The starting design is an antibody Fv modelled against a bacterial addiction module toxin of the RelE/StbE family. Its VH loops lie across a helix near the target's N terminus and the strand that precedes it, while its VL loops cover the start of that helix and reach toward the C-terminal region.

Target sequence: MELEWSTFAMADRETIFDYIEAESPQNAVLVDDRIETQIEMLVQFPESGRQGRVEGTRELVVELTPFIVAYRIEVDCVRILRVLNGAQQWPDVMPEDSAT

Starting design: VH: QVQLVQSGAEVKKPGSSVKVSCKASGGNFSKFIISWVRQAPGQGLEYLGEVFQFFDIINYNKKFKGRVTITADKSTSTAYMELSSLRSEDTAVYYCARSVPFSGFDYDNFAYWGQGTMVTVSS VL: DVVMTQSPLSLPVTLGQPASISCRSSQSIDESYGDSLLNWFQQRPGQSPRRLIYKVSNRDSGVPDRFSGSGSGTDFTLKISRVEAEDVGVYYCMQGLNGLYTFGQGTKLEIK

Folding the sequences together gives this model.
């Protein structure tokens, strides 16, 4: 099982890093290491996140950070959809019309 | 201003490999996403994969799994795409394109393109 | 994979007249957190693609305001309000749902 990053998840991770780095480069690295390490565990334990707010997705709370990872389990990969601050309001519905 | 300059045209035999380079200037290369897209003669555009070196992320189009290798060299600000086991249908112009994360939380997807590299596969 | 289908594939237009290009996806490309990642590109003869529109309706810097994009879900449109000679080329839509980019077949715009 492989790990795949959506364009939005890559941008989220970069935005988080830059936001924290402006105050503390050391904390930016620490938080990013926590995000990366815990996301990488999803390759072995893809169902460790809870059922996501959007149907067909799951959420991983990134321990020791305010962030939540939205992801989806696909046939041959775990796809990282977004990395967002858990205190931010999420959309009520993720638009997904069909699966193939 | 961002510029992407690609390596020159190549003529290859079936079964061989080709490695195309894409040198970026005008920004922080480690924070670029460099994507690869090809265009067969008279045909449309096809995504091959991308690299985001800052986080060591490489994404591949599954159609090319096992044949495409994408790498980057931070010291030379250059991304590479290598396509192996070449076939005649791999004859195409190969483009690199750049995306950046940016301020304001918008994502700037495929905003800048290299000039293209013609790869011809013939016996 | 999400298949993007453009119509028409060939679009002869009289100078000064409007043009409209349709792009349809095989499944919804709406994103859970906002706008759809749907871009439009122009490729002039002998040149690399140039992005015109990003995230459905946002024009890139330097793109004339006669270009506009719209749509949602599976149906997207690029409009040119008044075609000029410099608009000749092939137009592509692209979607990026979940980071796997796919392009439409292209629409060749020509002056008749």
């Amino acid at each position: 099982m492989e790990l795949e990053w959506s364009t939005f998840a890559m941008a989220d991770r970069e935005t988080i890093f830059d936001y924290i780095e402006a105050e503390s480069p050391q904390n930016a690295v620490l938080v990013d290491d926590r995000i990366e390490t815990q996301i990488e565990m999803l390759v072995q334990f893809p169902e460790s996140g809870r059922q996501g707010r959007v149907e067909g997705t799951r959420e991983l709370v990134v321990e020791l950070t305010p962030f939540i990872v939205a992801y989806r389990i696909e046939v041959d990969c775990v796809r990282i959809l977004r990395v967002l601050n858990g205190a931010q309001q999420w959309p009520d519905v993720m638009p997904e019309d069909s699966a193939t | 201003q961002v510029q992407l300059v690609q390596s020159g045209a190549e003529v290859k035999k079936p079964g061989s490999s080709v490695k195309v380079s894409c040198k970026a200037s005008g920004g922080n290369f480690s924070k670029f996403i460099i994507s690869w897209v090809r265009q067969a003669p008279g045909q449309g555009l096809e995504y091959l994969g991308e690299v985001f070196q800052f986080f060591d992320i490489i994404n591949y189009n599954k159609k090319f799994k096992g044949r495409v290798t994408i790498t980057a060299d931070k010291s030379t600000s250059t991304a590479y795409m290598e396509l192996s086991s070449l076939r005649s249908e791999d004859t195409a112009v190969y483009y690199c394109a750049r995306s950046v994360p940016f301020s304001g939380f918008d994502y700037d997807n495929f905003a800048y393109w290299g000039q293209g590299t013609m790869v011809t596969v013939s016996s | 994979d999400v298949v993007m289908t453009q119509s028409p594939l060939s679009l002869p237009v009289t100078l000064g007249q409007p043009a409209s290009i349709s792009c349809r996806s095989s499944q919804s490309i709406d994103e859970s957190y906002g706008d759809s990642l749907l871009n439009w590109f122009q490729q002039r003869p002998g040149q690399s693609p140039r992005r015109l529109i990003y995230k459905v309706s946002n024009r890139d810097s330097g793109v004339p305001d006669r270009f506009s994009g719209s749509g949602s879900g599976t149906d997207f449109t690029l409009k040119i309000s008044r075609v000029e000679a410099e608009d000749v080329g092939v137009y592509y839509c692209m979607q990026g749902l979940n980071g796997l980019y796919t392009f439409g077949q292209g629409t060749k715009l020509e002056i008749k």

All structures and effects on binding described here come from prediction, and none from laboratory measurement. Residues are numbered sequentially along each chain rather than by an antibody scheme, and binder residues are labelled VH or VL.

At the outset, VH I33, F52 and I57 gather around target M10, and VH K31 forms salt bridges with target E14 and D18. VH F54 rests on target F17, and VH F55 on target R13, E14 and D32. VH N59 hydrogen-bonds to the backbone of target W5, while VL E31 and L37 lie against target F8.

Predicted affinity for the VH N109Y mutant goes down relative to the starting design, which serves as the reference until a mutant improves on it. The CDR-H3 asparagine only grazes target T7, and with tyrosine the binder cannot be placed reliably. The ring may be too bulky here, although so marginal a contact explains little.

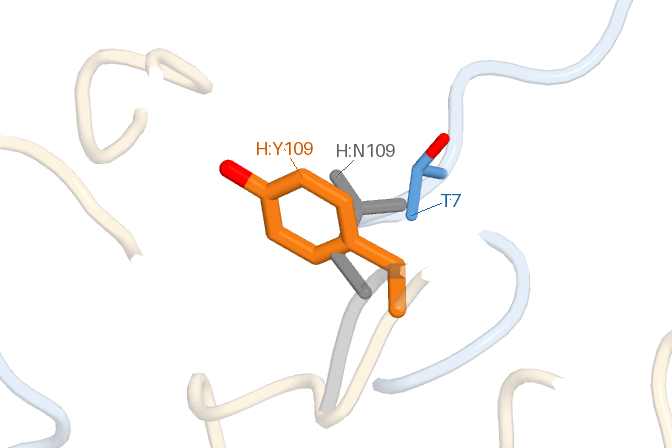
VH N109Y near target T7, with the old side chain in gray, the new one in orange and the target in blue. Each close-up shows one of several predicted models, with close polar atoms joined by dashes; only those that persist from model to model count as bonds in the text.

Introduced into the binder, VL Q27H gives a computed affinity that is essentially conserved. Neither glutamine nor histidine keeps a contact with the target from this CDR-L1 position, which probably accounts for the tolerance. The substitution is not retained.

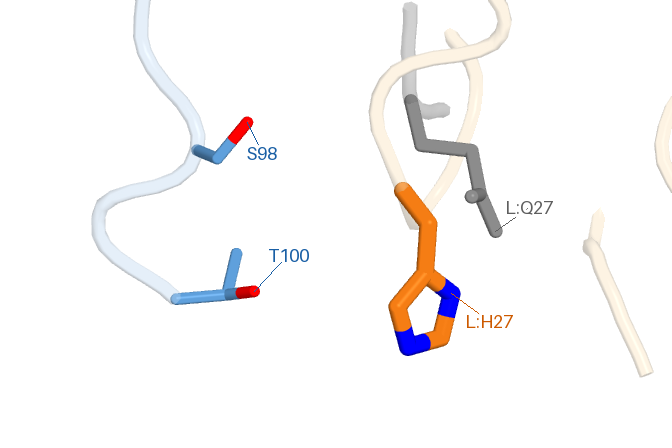
VL Q27H, shown with target S98 and T100.

When introduced into this binder, VH F52V + VL S28N greatly impairs predicted binding. In the reference, VH F52 in CDR-H2 presses against target M10, whereas VL S28 has no lasting partner. The mutant yields no dependable pose. A small valine may leave the methionine poorly covered, but the effects of the paired substitutions cannot be separated, and neither is kept.

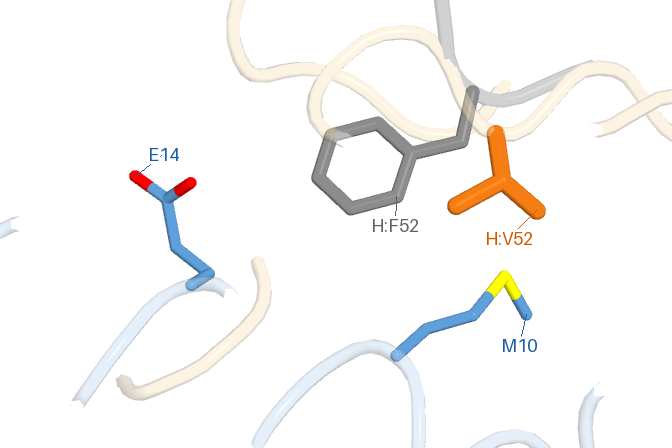
VH F52V with target M10 and E14, the mutant superimposed on the earlier design's pose.

With VH F54K, the modelled hold of the binder on the target tightens. The CDR-H2 phenylalanine touches only target F17. Lysine keeps that contact, also lies along target E14, and forms salt bridges with target E14 and D18. Its methylene chain can evidently stand in for the ring while its charge complements the acidic side of the helix. Elsewhere, VH F55 gains contact with target F17, and VL Y33 with target L81. This mutant becomes the reference.

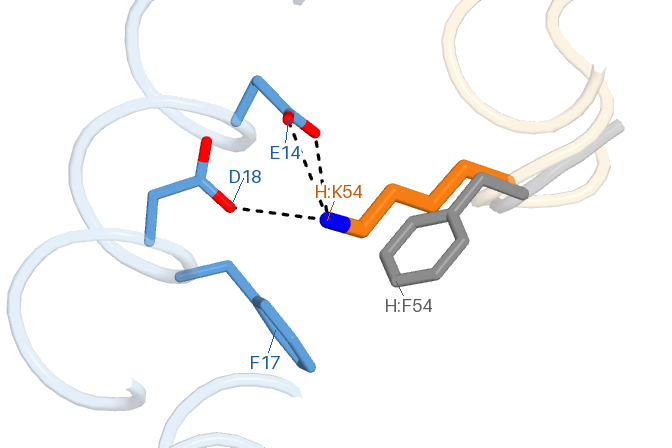
VH F54K beside target E14, F17 and D18.

Predicted affinity for the VL D30Y + VL L37Y mutant goes up. In CDR-L1, VL D30 has no stable contact, but its replacement lies on P95 and S98 in the target's C-terminal loop. VL Y37, by contrast, gives up the leucine's contacts with target T7 and F8. The binder also repositions: VH P101 meets target M10, and VH F102 rests on target F8 while its backbone hydrogen-bonds to target T7. Target E14 loses its packing with VH K31 and its salt bridge with VH K54, and VL Y33 leaves target L81. The gain may come from the new loop contact, the reseated CDR-H3 or both, and neither substitution can take sole credit. Both enter the reference.

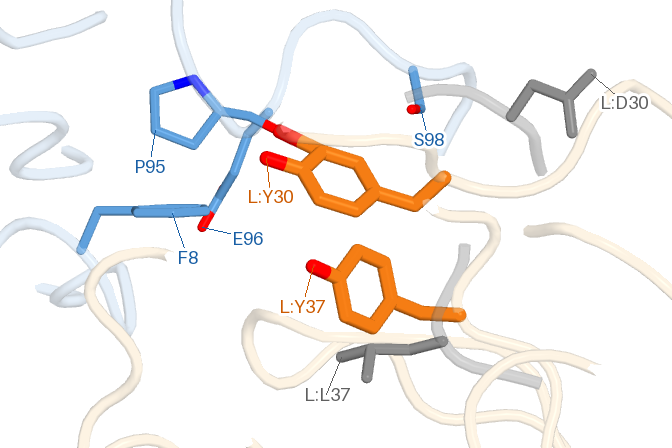
VL D30Y + VL L37Y with target F8, P95, E96 and S98, the old binder superimposed on the new pose.

Introduced into the binder, VH K54F + VL Y30D gives a predicted affinity that is severely compromised. The restored phenylalanine still meets target F17 but lacks the lysine's packing on target E14 and salt bridge to target D18. The restored aspartate lets go of target P95 and S98. As the pose moves, VL Y33 finds target R53 and T57, while the backbone bond from VH F102 to target T7 is among the contacts lost. Both substitutions make the binder more negative near acidic parts of the target, a plausible cause of the decline. The reference stands.

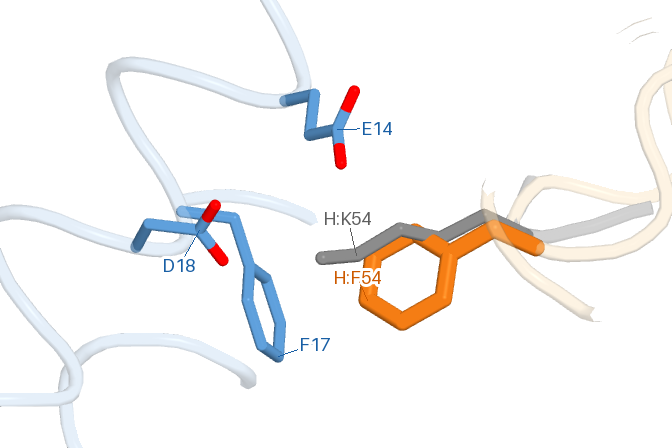
VH K54F beside target E14, F17 and D18.

When introduced into this binder, VH I33T + VL Y30R is predicted to impair binding sharply. The replaced residues both provide packing, VH I33 on target M10 and VL Y30 on target P95 and S98, and no trustworthy pose emerges for the mutant. More polar side chains may serve these surfaces poorly, even though arginine might seem suited to nearby target E96 and D97. Either substitution could be responsible, and both are dropped.

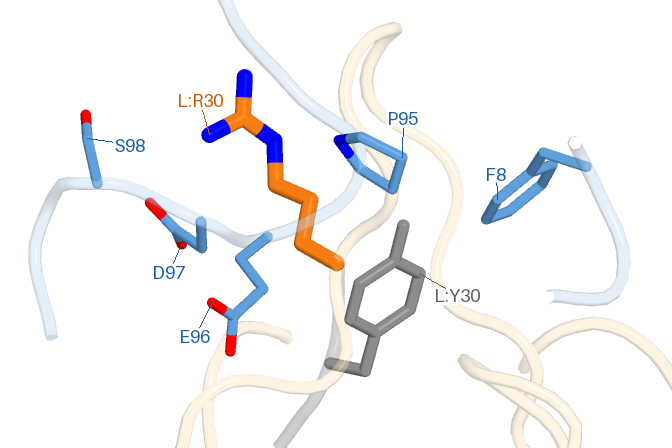
VL Y30R with target F8, P95, E96, D97 and S98.

With VH I57D, the binder's computed hold on the target loosens considerably. Aspartate retains the isoleucine's contacts with target W5 and M10, and adds a hydrogen bond to target W5 and a salt bridge to target R13. The binder shifts, however. Although further polar contacts appear, VH N59 loses its bond to the backbone of target W5, VH P101 leaves target M10, and VH F102 loses its bond to target T7. The likely lesson is that added polar contacts need not repay the cost of burying a charge against nonpolar side chains. Isoleucine stays.

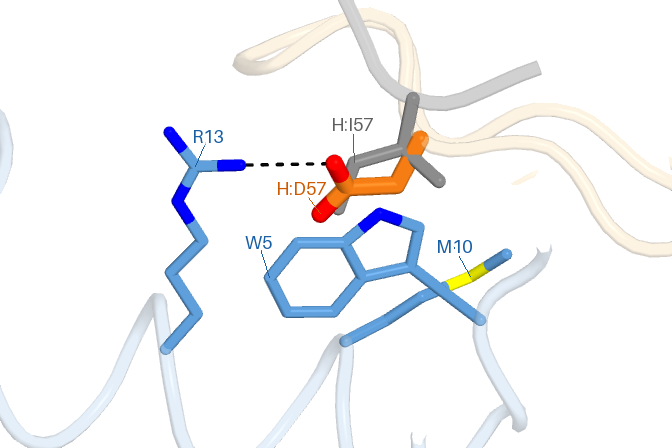
VH I57D among target W5, M10 and R13.

Predicted affinity for the VH F52Y mutant falls steeply. The reference phenylalanine sits against target M10 and E14, and adding just a hydroxyl leaves the complex without a reliable pose. Taken with the earlier valine-containing mutant, this suggests a closely fitted site that needs a nonpolar ring and has little room beyond it. The reference is unchanged.

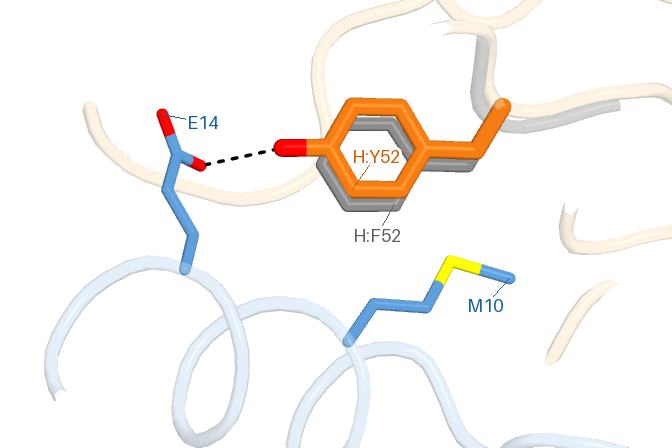
VH F52Y next to target M10 and E14.

Introduced into the binder, VL L100P gives a modelled affinity that is improved. The CDR-L3 leucine makes no persistent contact, and proline merely brushes target E4, so direct contact hardly explains the result. New packing appears elsewhere, between VH N59 and target E4, VH K62 and target D76, and VL Y37 and target F8. Proline may restrain the loop in a shape that lets both chains settle more closely. It is carried into the reference.

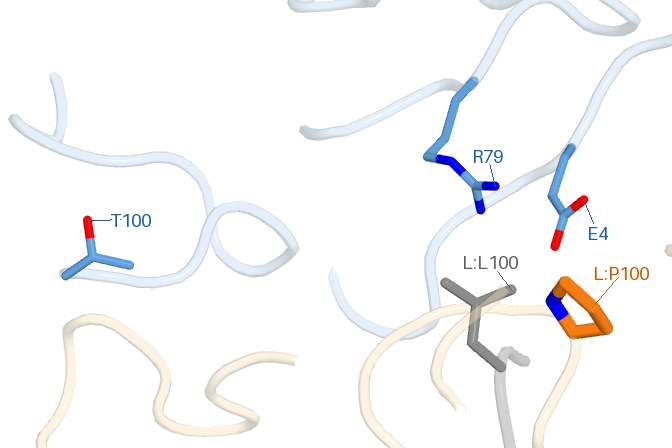
VL L100P with target E4, R79 and T100.

When introduced into this binder, VH N59T + VH F102V strongly impairs computed binding. VH N59 lies against target E4 and bonds to the backbone of target W5, while VH F102 covers target F8 and bonds through its own backbone to target T7. Neither replacement maintains a contact. In the altered pose, VH P101 leaves target M10, and VL Y33 trades its hydrogen bond to target R82 for packing. New contacts, such as VH Y107 on target T7, apparently do not compensate, and the pair is discarded.

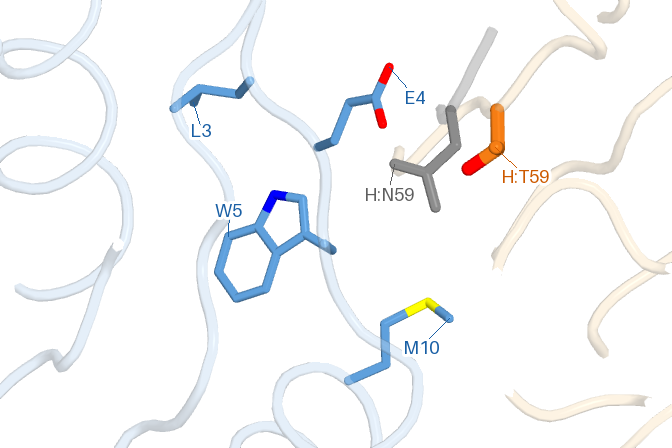
VH N59T from the double mutant, with target L3, E4, W5 and M10.

With VL I29L, the predicted hold on the target is about unchanged. The isoleucine only skims target S98, and leucine has no consistent contact. VH K62 also stops packing against target D76, at no evident cost. A conservative exchange seems tolerable at this peripheral position, and the reference keeps isoleucine.

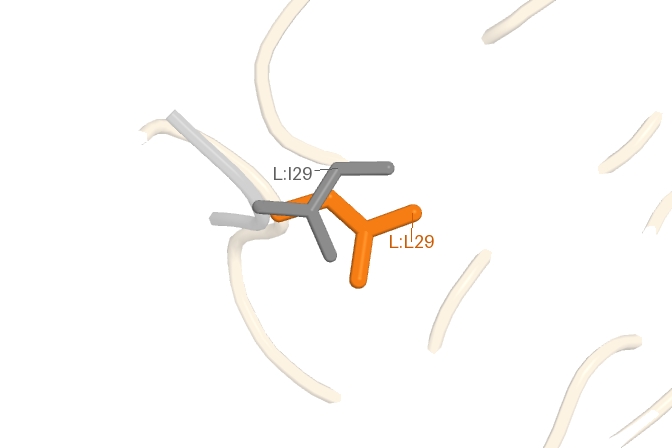
VL I29L, with no target residue near enough to be drawn.

Predicted affinity for the single VH N59T mutant drops markedly. The asparagine's contacts with target E4 and the backbone of target W5 give way to a complex that cannot be modelled with confidence. Threonine is also polar, but being shorter and branched it probably cannot reach the strand in the same way. This substitution therefore suffices for a large predicted loss, leaving the separate effect of VH F102V unknown. Asparagine is retained.

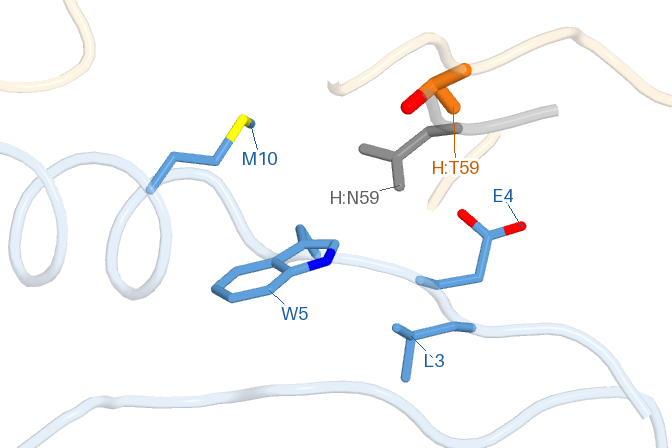
VH N59T alone, with target L3, E4, W5 and M10.

Introduced into the binder, VL N98H gives an expected affinity that is compromised. The CDR-L3 asparagine rests on target E96, whereas histidine finds no steady partner. The neighbouring backbone bond from VL G99 to target R79 disappears, as does the packing of VH N59 on target E4 and VH K62 on target D76. The larger ring may disturb how the loop is seated, and it is not adopted.

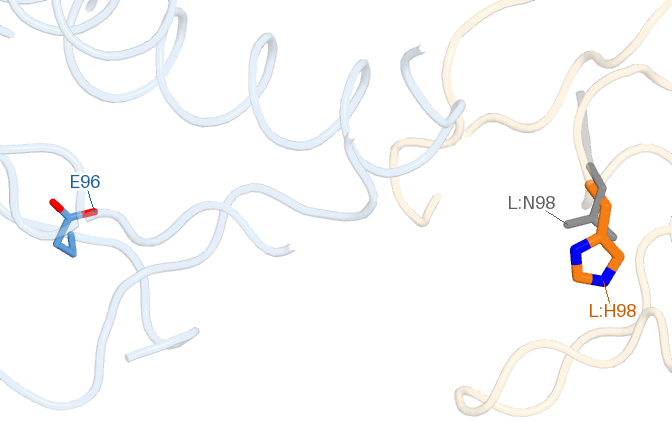
VL N98H with target E96.

When introduced into this binder, VH E50D impairs modelled binding. Both acids make only glancing contact with target M10, but in the mutant VH N59 no longer packs against target E4. The longer glutamate may help position its CDR-H2 neighbours, though the direct contacts do not explain the difference. Glutamate remains.

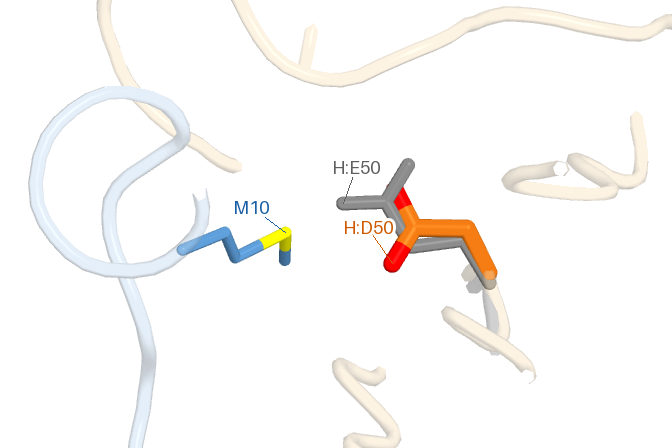
VH E50D with target M10.

The best design of the series carries VH F54K + VL D30Y + VL L37Y + VL L100P. It is predicted to bind far better than the starting design, and its interface is modelled with confidence.

Final design: VH: QVQLVQSGAEVKKPGSSVKVSCKASGGNFSKFIISWVRQAPGQGLEYLGEVFQKFDIINYNKKFKGRVTITADKSTSTAYMELSSLRSEDTAVYYCARSVPFSGFDYDNFAYWGQGTMVTVSS VL: DVVMTQSPLSLPVTLGQPASISCRSSQSIYESYGDSYLNWFQQRPGQSPRRLIYKVSNRDSGVPDRFSGSGSGTDFTLKISRVEAEDVGVYYCMQGLNGPYTFGQGTKLEIK

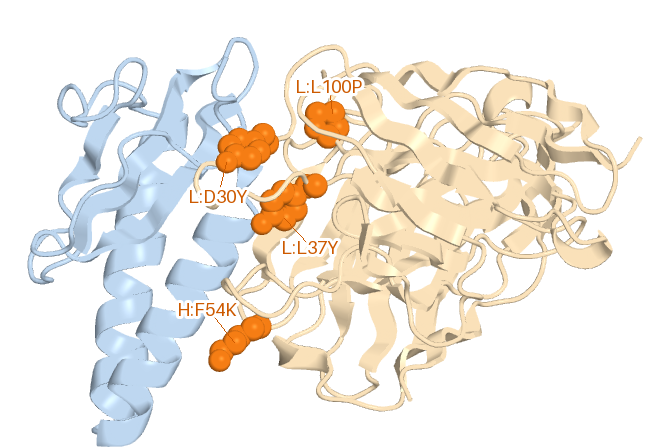
The whole final complex, with the target in pale blue, the binder in pale orange and the side chains that differ from the start as orange spheres.

Against this target, the predictions favor a nonpolar core around target M10, built from VH I33, F52, I57 and P101, with VH F55 extending along the helix. Beside it they favor lysines at VH 31 and 54, facing acidic target E14 and D18, and asparagine at VH 59 to reach the backbone of target W5. Target F8 is covered by VH F102 and VL E31, Y37 and L97. The tyrosines at VL 30 and 37 are supported as a pair, while CDR-L3 fares best with proline at VL 100 and asparagine at VL 98, flanking the backbone bond to target R79.

The predictions disfavor a negative charge at VH 57, tyrosine at VH 52 or 109, histidine at VL 98, and the shorter threonine at VH 59 or aspartate at VH 50. Valine at VH 52, threonine at VH 33 and charged residues at VL 30 are also suspect, though they were introduced only in combination. Overall, the favored binder keeps its core closely fitted and hydrophobic and places complementary charge at the rim.